The target is a response regulatory domain-containing protein from Flexistipes. Its site is a largely helical surface, where exposed hydrophobic side chains lie among polar and charged ones, and the binder is a nanobody.

Target sequence: MKILLVDDEKHFKNIFSILSRKYKFQFECAENIKEAIRLIKLHNFDLAVIDYSLPDGNGTELNRFIKLNHPSLKTALSTGYTDMVENTANGDFDYYIRKDRIVLFMEKHLNN

Starting nanobody: EVQLVESGGGLVQAGGSLRLSCVASGISLDGLLLAWYRQPPGNERDWVATILDDTTNYADSVKGRFTVSRDNAKNTLYLQMNSLEPEDTATYYCWDHQNNIWGQGTLVTVSS

Co-folded model of the target and the binder:
């Protein structure tokens, strides 16, 4: 399984690093939408975990690109406590995850 | 109230060892993703080590010298630091990812 993490926070990379060791998946990290699109064109990902707030836009913009151009790529919106309140109601994401629950989400989806 | 309290910091000569402790109250550490970070004087917090169950991961700068561990019976996270160098001088913090809680920090000073 190969996962794209789209998040500009360094500690989230470190979280995914330990999750990848524990659950034996591969991942790439993009810190913005432009980088994420470049990686999507270069690799076949099974899941994209996308932060709502990104330096060059919001995660819903990236999700629209993915749904139009890469419809088999599953997407998860990853929200912090403040982000979650305002913006999850209108998503076309396959999953909605609080960042503090990412371990449980990955455990459910990677631990068949 | 959930609290994390670090201890074990102090002044040590280069090449020496210290063990840091992070005692939790108000929450069980069992099953949590826990980390050590450090903040050198005048710099940003840097990741040091992460533990999730039996899986650990380390920053390159500390691999082979530092060991993170957990004692669930004592509700305590540990960082064993060996072969200390002046560059390890920092305030060390423990972090609970799930609740986004930081300890107050414990100062480690490594003299040459």
């Amino acid at each position: 399984m190969k996962i794209l993490l789209v998040d500009d926070e360094k500690h989230f990379k470190n979280i995914f690093s330990i999750l990848s060791r524990k659950y034996k998946f591969q991942f790439e990290c993009a810190e913005n939408i432009k980088e994420a699109i470049r990686l999507i064109k270069l690799h076949n990902f099974d899941l994209a975990v996308i932060d709502y707030s990104l330096p060059d836009g919001n995660g819903t913009e990236l999700n629209r690109f993915i749904k139009l151009n890469h419809p088999s790529l599953k997407t998860a919106l990853s929200t912090g406590y403040t982000d979650m309140v305002e913006n999850t109601a209108n998503g076309d994401f396959d999953y909605y995850i609080r960042k503090d629950r990412i371990v449980l989400f990955m455990e459910k989806h990677l631990n068949n | 109230e959930v609290q994390l309290v670090e201890s074990g910091g102090g002044l040590v000569q280069a090449g020496g060892s210290l063990r840091l402790s992070c005692v939790a109250s108000g929450i069980s550490l069992d099953g949590l993703l826990l980390a050590w970070y450090r903040q050198p004087p005048g710099n940003e917090r840097d990741w040091v080590a992460t533990i999730l169950d039996d899986t650990t991961n380390y920053a390159d700068s500390v691999k082979g010298r530092f060991t993170v561990s957990r004692d669930n019976a004592k509700n305590t996270l540990y960082l064993q630091m060996n072969s200390l160098e002046p560059e390890d001088t920092a305030t060390y913090y423990c972090w609970d990812h799930q609740n986004n809680i930081w300890g107050q920090g414990t100062l480690v000073t490594v003299s040459s």

Nothing here is measured in a lab: the structures are predicted, and each effect is judged from a computed assessment of the interface. Numbering runs sequentially along each chain and follows no antibody scheme. All mutations are in the binder, and target residues are always marked as such.

In the starting model, the binding loops CDR1, CDR2 and CDR3 cover target Ile15, Ile18 and Val103. CDR2 also meets target Arg21 and Lys22, while framework residues rest against target His11 and Asn14.

## Design 1

Problem: What happens with glutamine in place of Leu33 in CDR1, plus methionine in place of Leu52 and histidine in place of Asn57 in CDR2?

Solution: Predicted affinity is far lower than at the start. Leu33 and Leu52 originally share target Ile18 and Val103, and Asn57 lies against target Arg21. The variant cannot be placed reliably. Polar glutamine may suit the hydrophobic patch poorly, but its effect is not isolated.

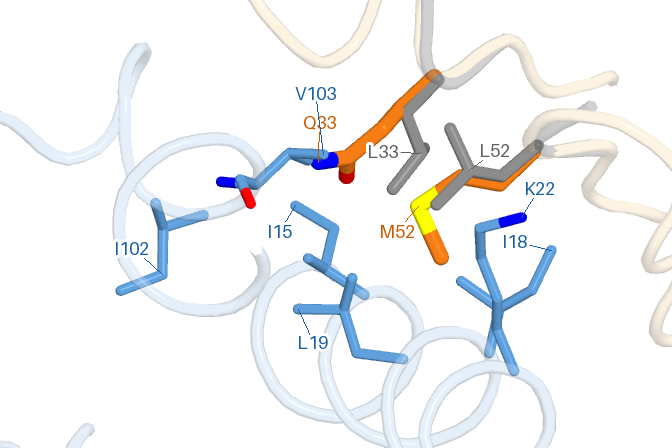
Glutamine in place of Leu33 and methionine in place of Leu52, overlaid on the earlier pose, with old side chains gray, new ones orange and target residues, including Ile18 and Val103, blue. Only one of the repeated predictions is pictured each time, with dashes for its possible hydrogen bonds; the description keeps to bonds found in a majority of the models.

## Design 2

Problem: How does the starting design respond to tryptophan in place of Thr55 in CDR2?

Solution: The modelled interaction gets weaker. Threonine fits against target Ile18, Arg21 and Lys22. The much larger indole ring may crowd this spot, though its position is uncertain.

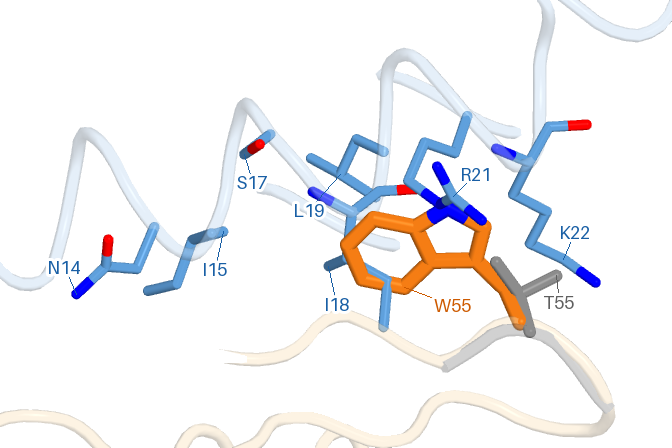
Tryptophan in place of Thr55, overlaid on the earlier pose beside target Ile18, Arg21 and Lys22.

## Design 3

Problem: What about asparagine in place of Thr50 and serine in place of both Asp53 and Thr55, all in CDR2?

Solution: This design scores far below the start. Both threonines originally touch target Ile18, and Asp53 forms a salt bridge with target Lys22. No dependable pose emerges, but losing the charge at 53 and a methyl group at 55 could loosen the loop's hold.

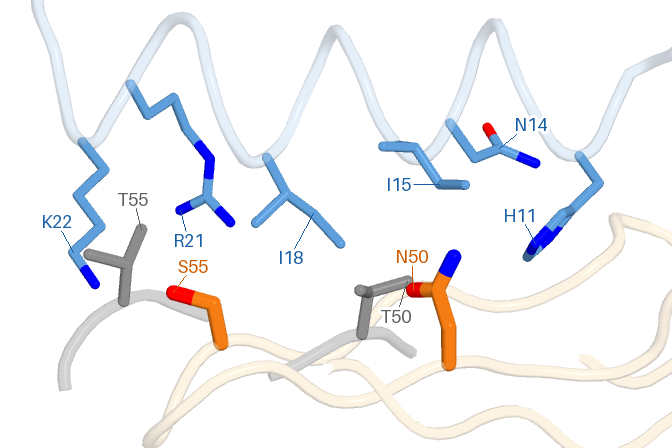
Asparagine in place of Thr50 and serine in place of Thr55, with target Asn14, Ile18 and Arg21.

## Design 4

Problem: What follows from isoleucine in place of Leu33, leucine in place of Thr50 and, in CDR3, lysine in place of Gln98?

Solution: Predicted affinity is higher, and all three mutations carry forward. Ile33 keeps contact with target Ile15 and Val103. Leu50 retains target Ile18 and also reaches target Asn14, while Lys98, like glutamine, only grazes target Asp100. The longer reach at 50 may help, although no mutation can be credited alone.

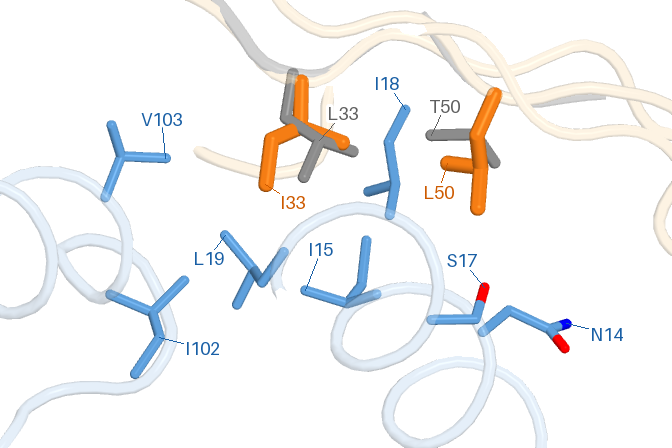
Isoleucine in place of Leu33 and leucine in place of Thr50, with target Asn14, Ile15, Ile18 and Val103.

## Design 5

Problem: What does glycine in place of Leu52 do?

Solution: It is predicted to destabilize the complex greatly, leaving the binding geometry unresolved. Leucine lies against target Ile18, Lys22 and Val103. Glycine has no side chain to fill that space and may also make CDR2 too flexible.

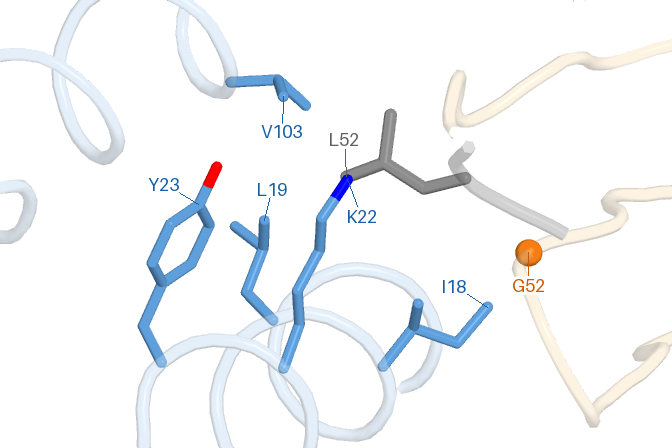
Glycine in place of Leu52, with target Ile18, Lys22 and Val103.

## Design 6

Problem: How does methionine in place of Leu52 fare alongside isoleucine in place of Trp95 and asparagine in place of His97 in CDR3?

Solution: The combination scores far below the best design so far. Beforehand, Trp95 and His97 both contact target Ile15, and His97 also meets target Phe12 and hydrogen-bonds to the backbone of target Lys99. The new contacts are unknown, but removing both rings plausibly leaves this surface poorly covered.

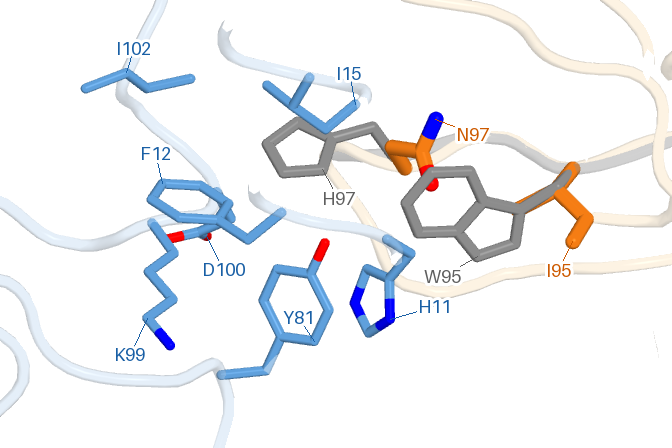
Isoleucine in place of Trp95 and asparagine in place of His97, overlaid on the earlier pose near target Phe12, Ile15 and Lys99.

## Design 7

Problem: What comes of glutamate in place of Thr55, asparagine in place of Lys98 and methionine in place of both Trp95 and Asn100?

Solution: The modelled interaction gets much weaker, with no trustworthy arrangement of the chains. Glutamate might seem suited to target Arg21 and Lys22, but any attraction may be outweighed by losing threonine's compact fit there or tryptophan's contact with target Ile15.

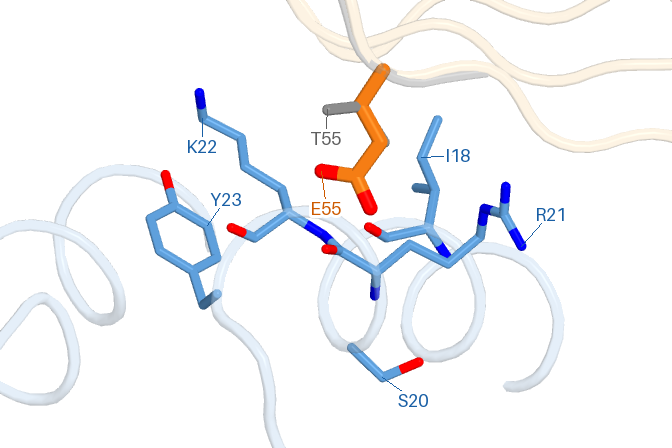
Glutamate in place of Thr55, overlaid on the earlier pose beside target Arg21 and Lys22.

## Design 8

Problem: What is the effect of valine in place of Ile33, tyrosine in place of Asn57 and arginine in place of Lys98?

Solution: Predicted affinity is much lower, and the pose is uncertain. Valine may fall short of target Ile15 and Val103, while tyrosine may be too bulky where Asn57 hydrogen-bonds to target Ser17.

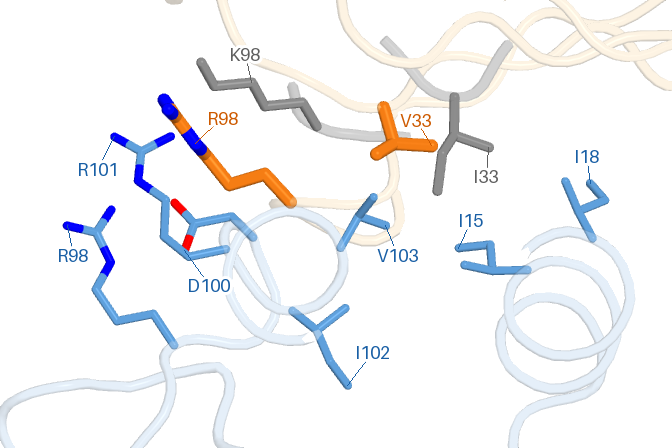
Valine in place of Ile33 and arginine in place of Lys98, with target Ile15, Asp100 and Val103.

## Design 9

Problem: What if the binder has glycine in place of Leu50, glutamine in place of Ile51, proline in place of Asp53 and arginine in place of Asn100?

Solution: It scores far below the best design so far and lacks a reliable placement. Glycine removes the side chain that meets target Asn14 and Ile18, and proline cannot form the salt bridge to target Lys22. Either could matter, whereas Ile51 and Asn100 have little direct contact to lose.

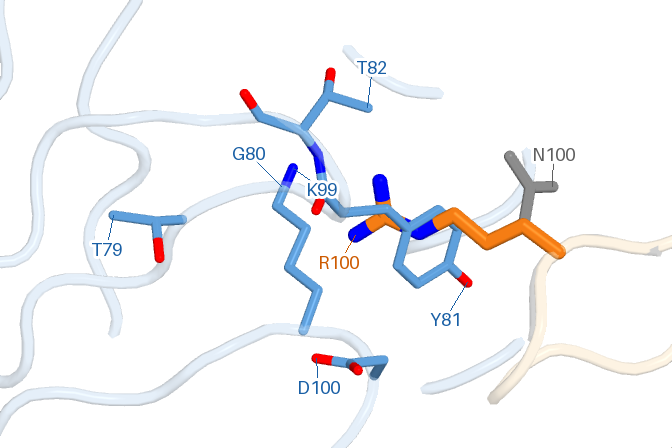
Arginine in place of Asn100, overlaid on the earlier pose near target Tyr81, Lys99 and Asp100.

## Design 10

Problem: How do alanine in place of Gly31, leucine in place of Ile51 and asparagine in place of His97 act together?

Solution: They are predicted to destabilize the complex severely. Gly31 and Ile51 only brush the target, so suspicion falls on losing the histidine ring beside target Phe12 and Ile15. With combined mutations and no clear pose, that remains an inference.

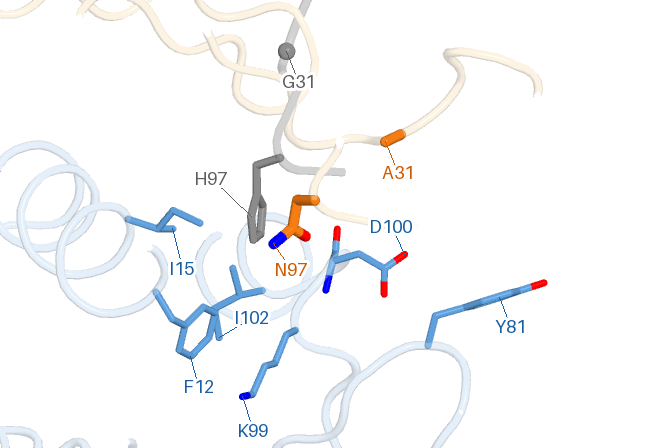
Alanine in place of Gly31 and asparagine in place of His97, with target Phe12, Ile15 and Lys99.

## Design 11

Problem: What results from glutamate in place of Asn57, with leucine in place of Ile33, threonine in place of Leu50 and glutamine in place of Lys98?

Solution: The modelled interaction gets weaker. Glu57 keeps the hydrogen bond to target Ser17 and adds one to the backbone of target Ile18. However, position 50 loses target Asn14, and His97 leaves target Phe12 while gaining target Asp100. The other mutations undo design 4, so glutamate itself may not be responsible.

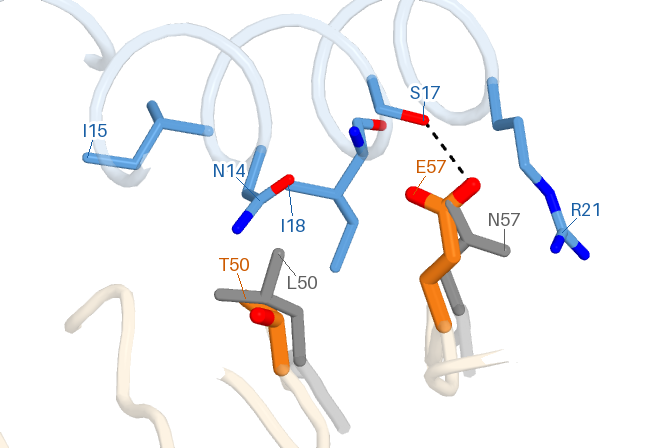
Glutamate in place of Asn57 and threonine in place of Leu50, with target Asn14, Ser17, Ile18 and Arg21.

## Design 12

Problem: What happens with tyrosine in place of both Ile33 and Lys98, proline in place of Thr56 and isoleucine in place of Asn57?

Solution: Predicted affinity is far lower, and the new interface cannot be read with confidence. Proline may disturb the backbone hydrogen bond between Thr56 and target Arg21. Isoleucine's side chain cannot hydrogen-bond to target Ser17, and Tyr33 may overfill the space beside target Val103.

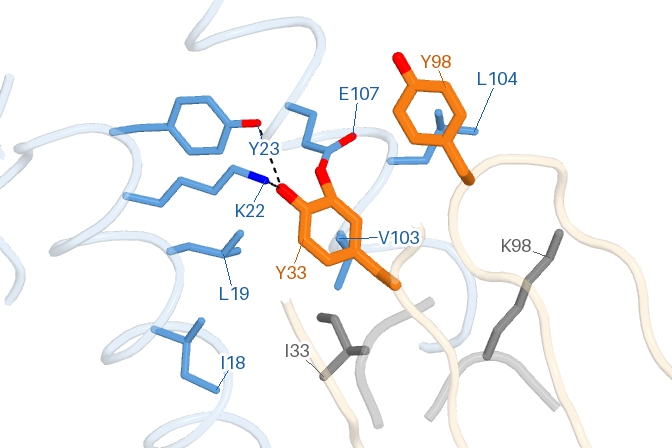
Tyrosine in place of Ile33 and Lys98, with target Ile18, Leu19 and Val103.

## Design 13

Problem: What does tyrosine in place of His97 do?

Solution: It is predicted to stabilize the complex and joins the mutations from design 4. Tyrosine preserves the contacts with target Phe12 and Ile15 and the hydrogen bond to the backbone of target Lys99. It also rests against target Lys99 and Ile102, suggesting that the larger ring fills this space more completely.

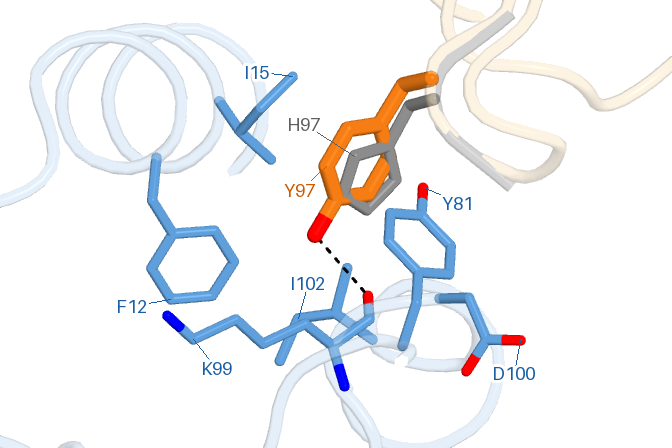
Tyrosine in place of His97, with target Phe12, Ile15, Lys99 and Ile102.

## Design 14

Problem: How does CDR3 fare with serine in place of Tyr97, valine in place of Lys98, alanine in place of Asn99 and methionine in place of Asn100?

Solution: The modelled interaction gets far weaker, and no convincing pose appears. Serine is probably too small to replace the tyrosine ring. The mutations also replace Lys98, which now lies against target Asp100, and Asn100, which now meets target Tyr81.

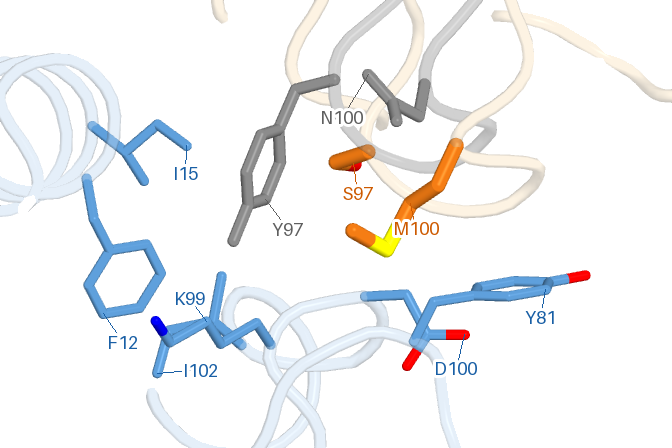
Serine in place of Tyr97 and methionine in place of Asn100, with target Phe12, Tyr81 and Lys99.

## Design 15

Problem: What about serine in place of both Leu52 and Thr55, glycine in place of Asn57 and leucine in place of Lys98?

Solution: This scores far below the best design so far. The replaced CDR2 residues together cover target Ser17, Ile18, Arg21 and Lys22. Shrinking them all probably strips away packing and hydrogen bonding, although the variant's own contacts are unresolved.

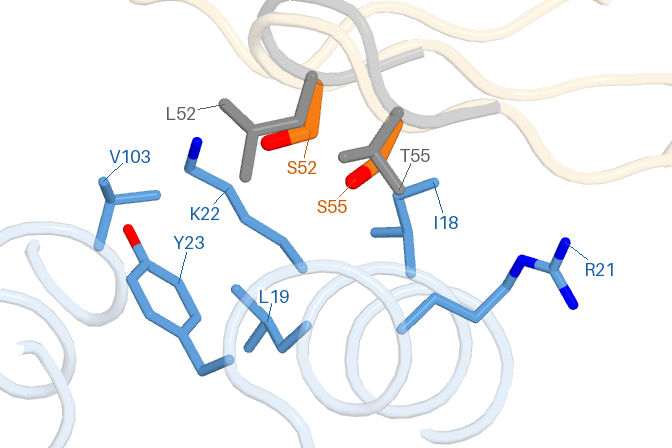
Serine in place of Leu52 and Thr55, overlaid on the earlier pose beside target Ile18, Arg21 and Lys22.

## Design 16

Problem: What is the effect of aspartate in place of Lys98?

Solution: Predicted affinity is much lower, and the binder's position becomes doubtful. Lysine sits against target Asp100, so reversing its charge would bring two acidic groups together. Repulsion is a plausible explanation.

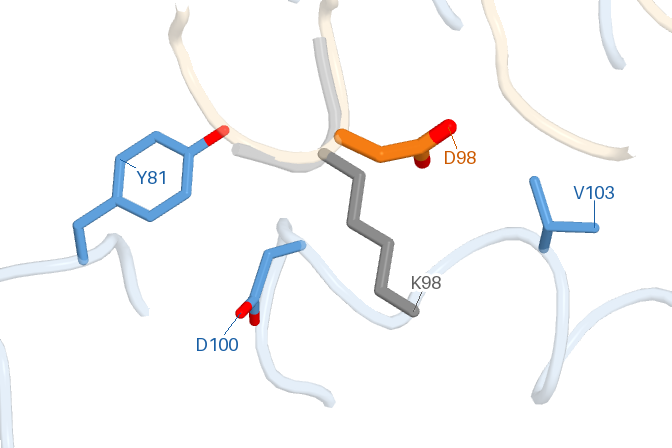
Aspartate in place of Lys98, with target Tyr81, Asp100 and Val103.

## Design 17

Problem: What follows from glutamate in place of Asp30, asparagine in place of Leu50, aspartate in place of Asn57 and glutamine in place of Lys98?

Solution: The modelled interaction gets stronger, and all four mutations are kept. Asn50 hydrogen-bonds to the backbone of target Asn14 while still touching target Ile18. Asp57 keeps the bond to target Ser17 and brings a negative charge beside target Arg21. Glu30 makes no consistent contact, and Gln98 only skims the target. Elsewhere, Ile33 loses a contact with target Ile18, and framework Tyr37 loses its hold on target His11. The polar matches in CDR2 may outweigh these losses, but neither is tested alone.

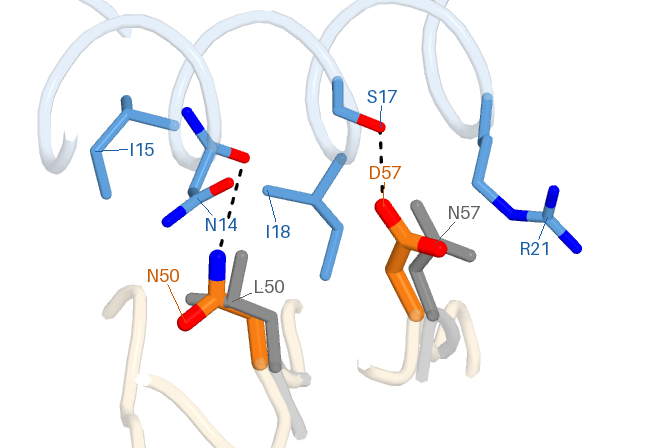
Asparagine in place of Leu50 and aspartate in place of Asn57, with target Asn14, Ser17, Ile18 and Arg21.

## What this target wants

Design 17 is the best overall, with predicted affinity far higher than at the start. It differs from the starting nanobody by Glu30, Ile33, Asn50, Asp57 and Tyr97.

Final nanobody: EVQLVESGGGLVQAGGSLRLSCVASGISLEGLILAWYRQPPGNERDWVANILDDTTDYADSVKGRFTVSRDNAKNTLYLQMNSLEPEDTATYYCWDYQNNIWGQGTLVTVSS

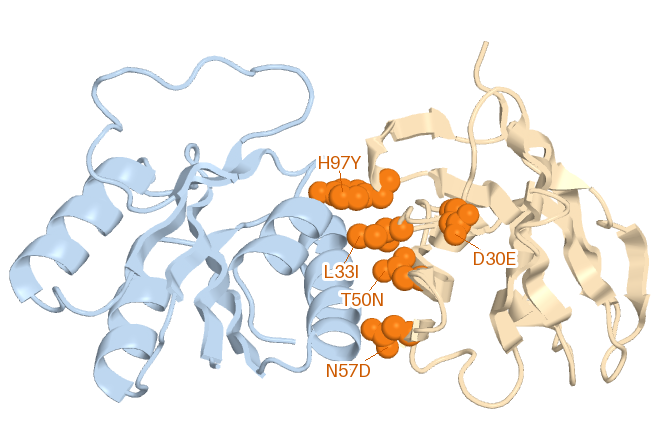
The whole final complex, with the target pale blue, the binder pale orange and side chains that differ from the start as orange spheres.

The predictions favor aliphatic side chains, Ile33 and Leu52, over the patch formed by target Ile15, Ile18 and Val103. They also favor aromatic rings in CDR3: Trp95 is retained beside target His11, and Tyr97, against target Phe12, Ile15 and Lys99, provides the only gain traced to a single mutation.

Along CDR2, the favored pattern is compact Thr55, acidic Asp53 and Asp57 facing target Lys22 and Arg21, and an intact backbone hydrogen bond at 56. Leucine and asparagine at 50 both appear in improved designs, each reaching target Asn14 and Ile18. Position 98 accommodates lysine or glutamine.

The clearest things to avoid, according to the predictions, are glycine at 52, tryptophan at 55 and aspartate at 98. Small side chains at 97 and prolines in CDR2 also look unfavorable, though they appear only alongside other mutations.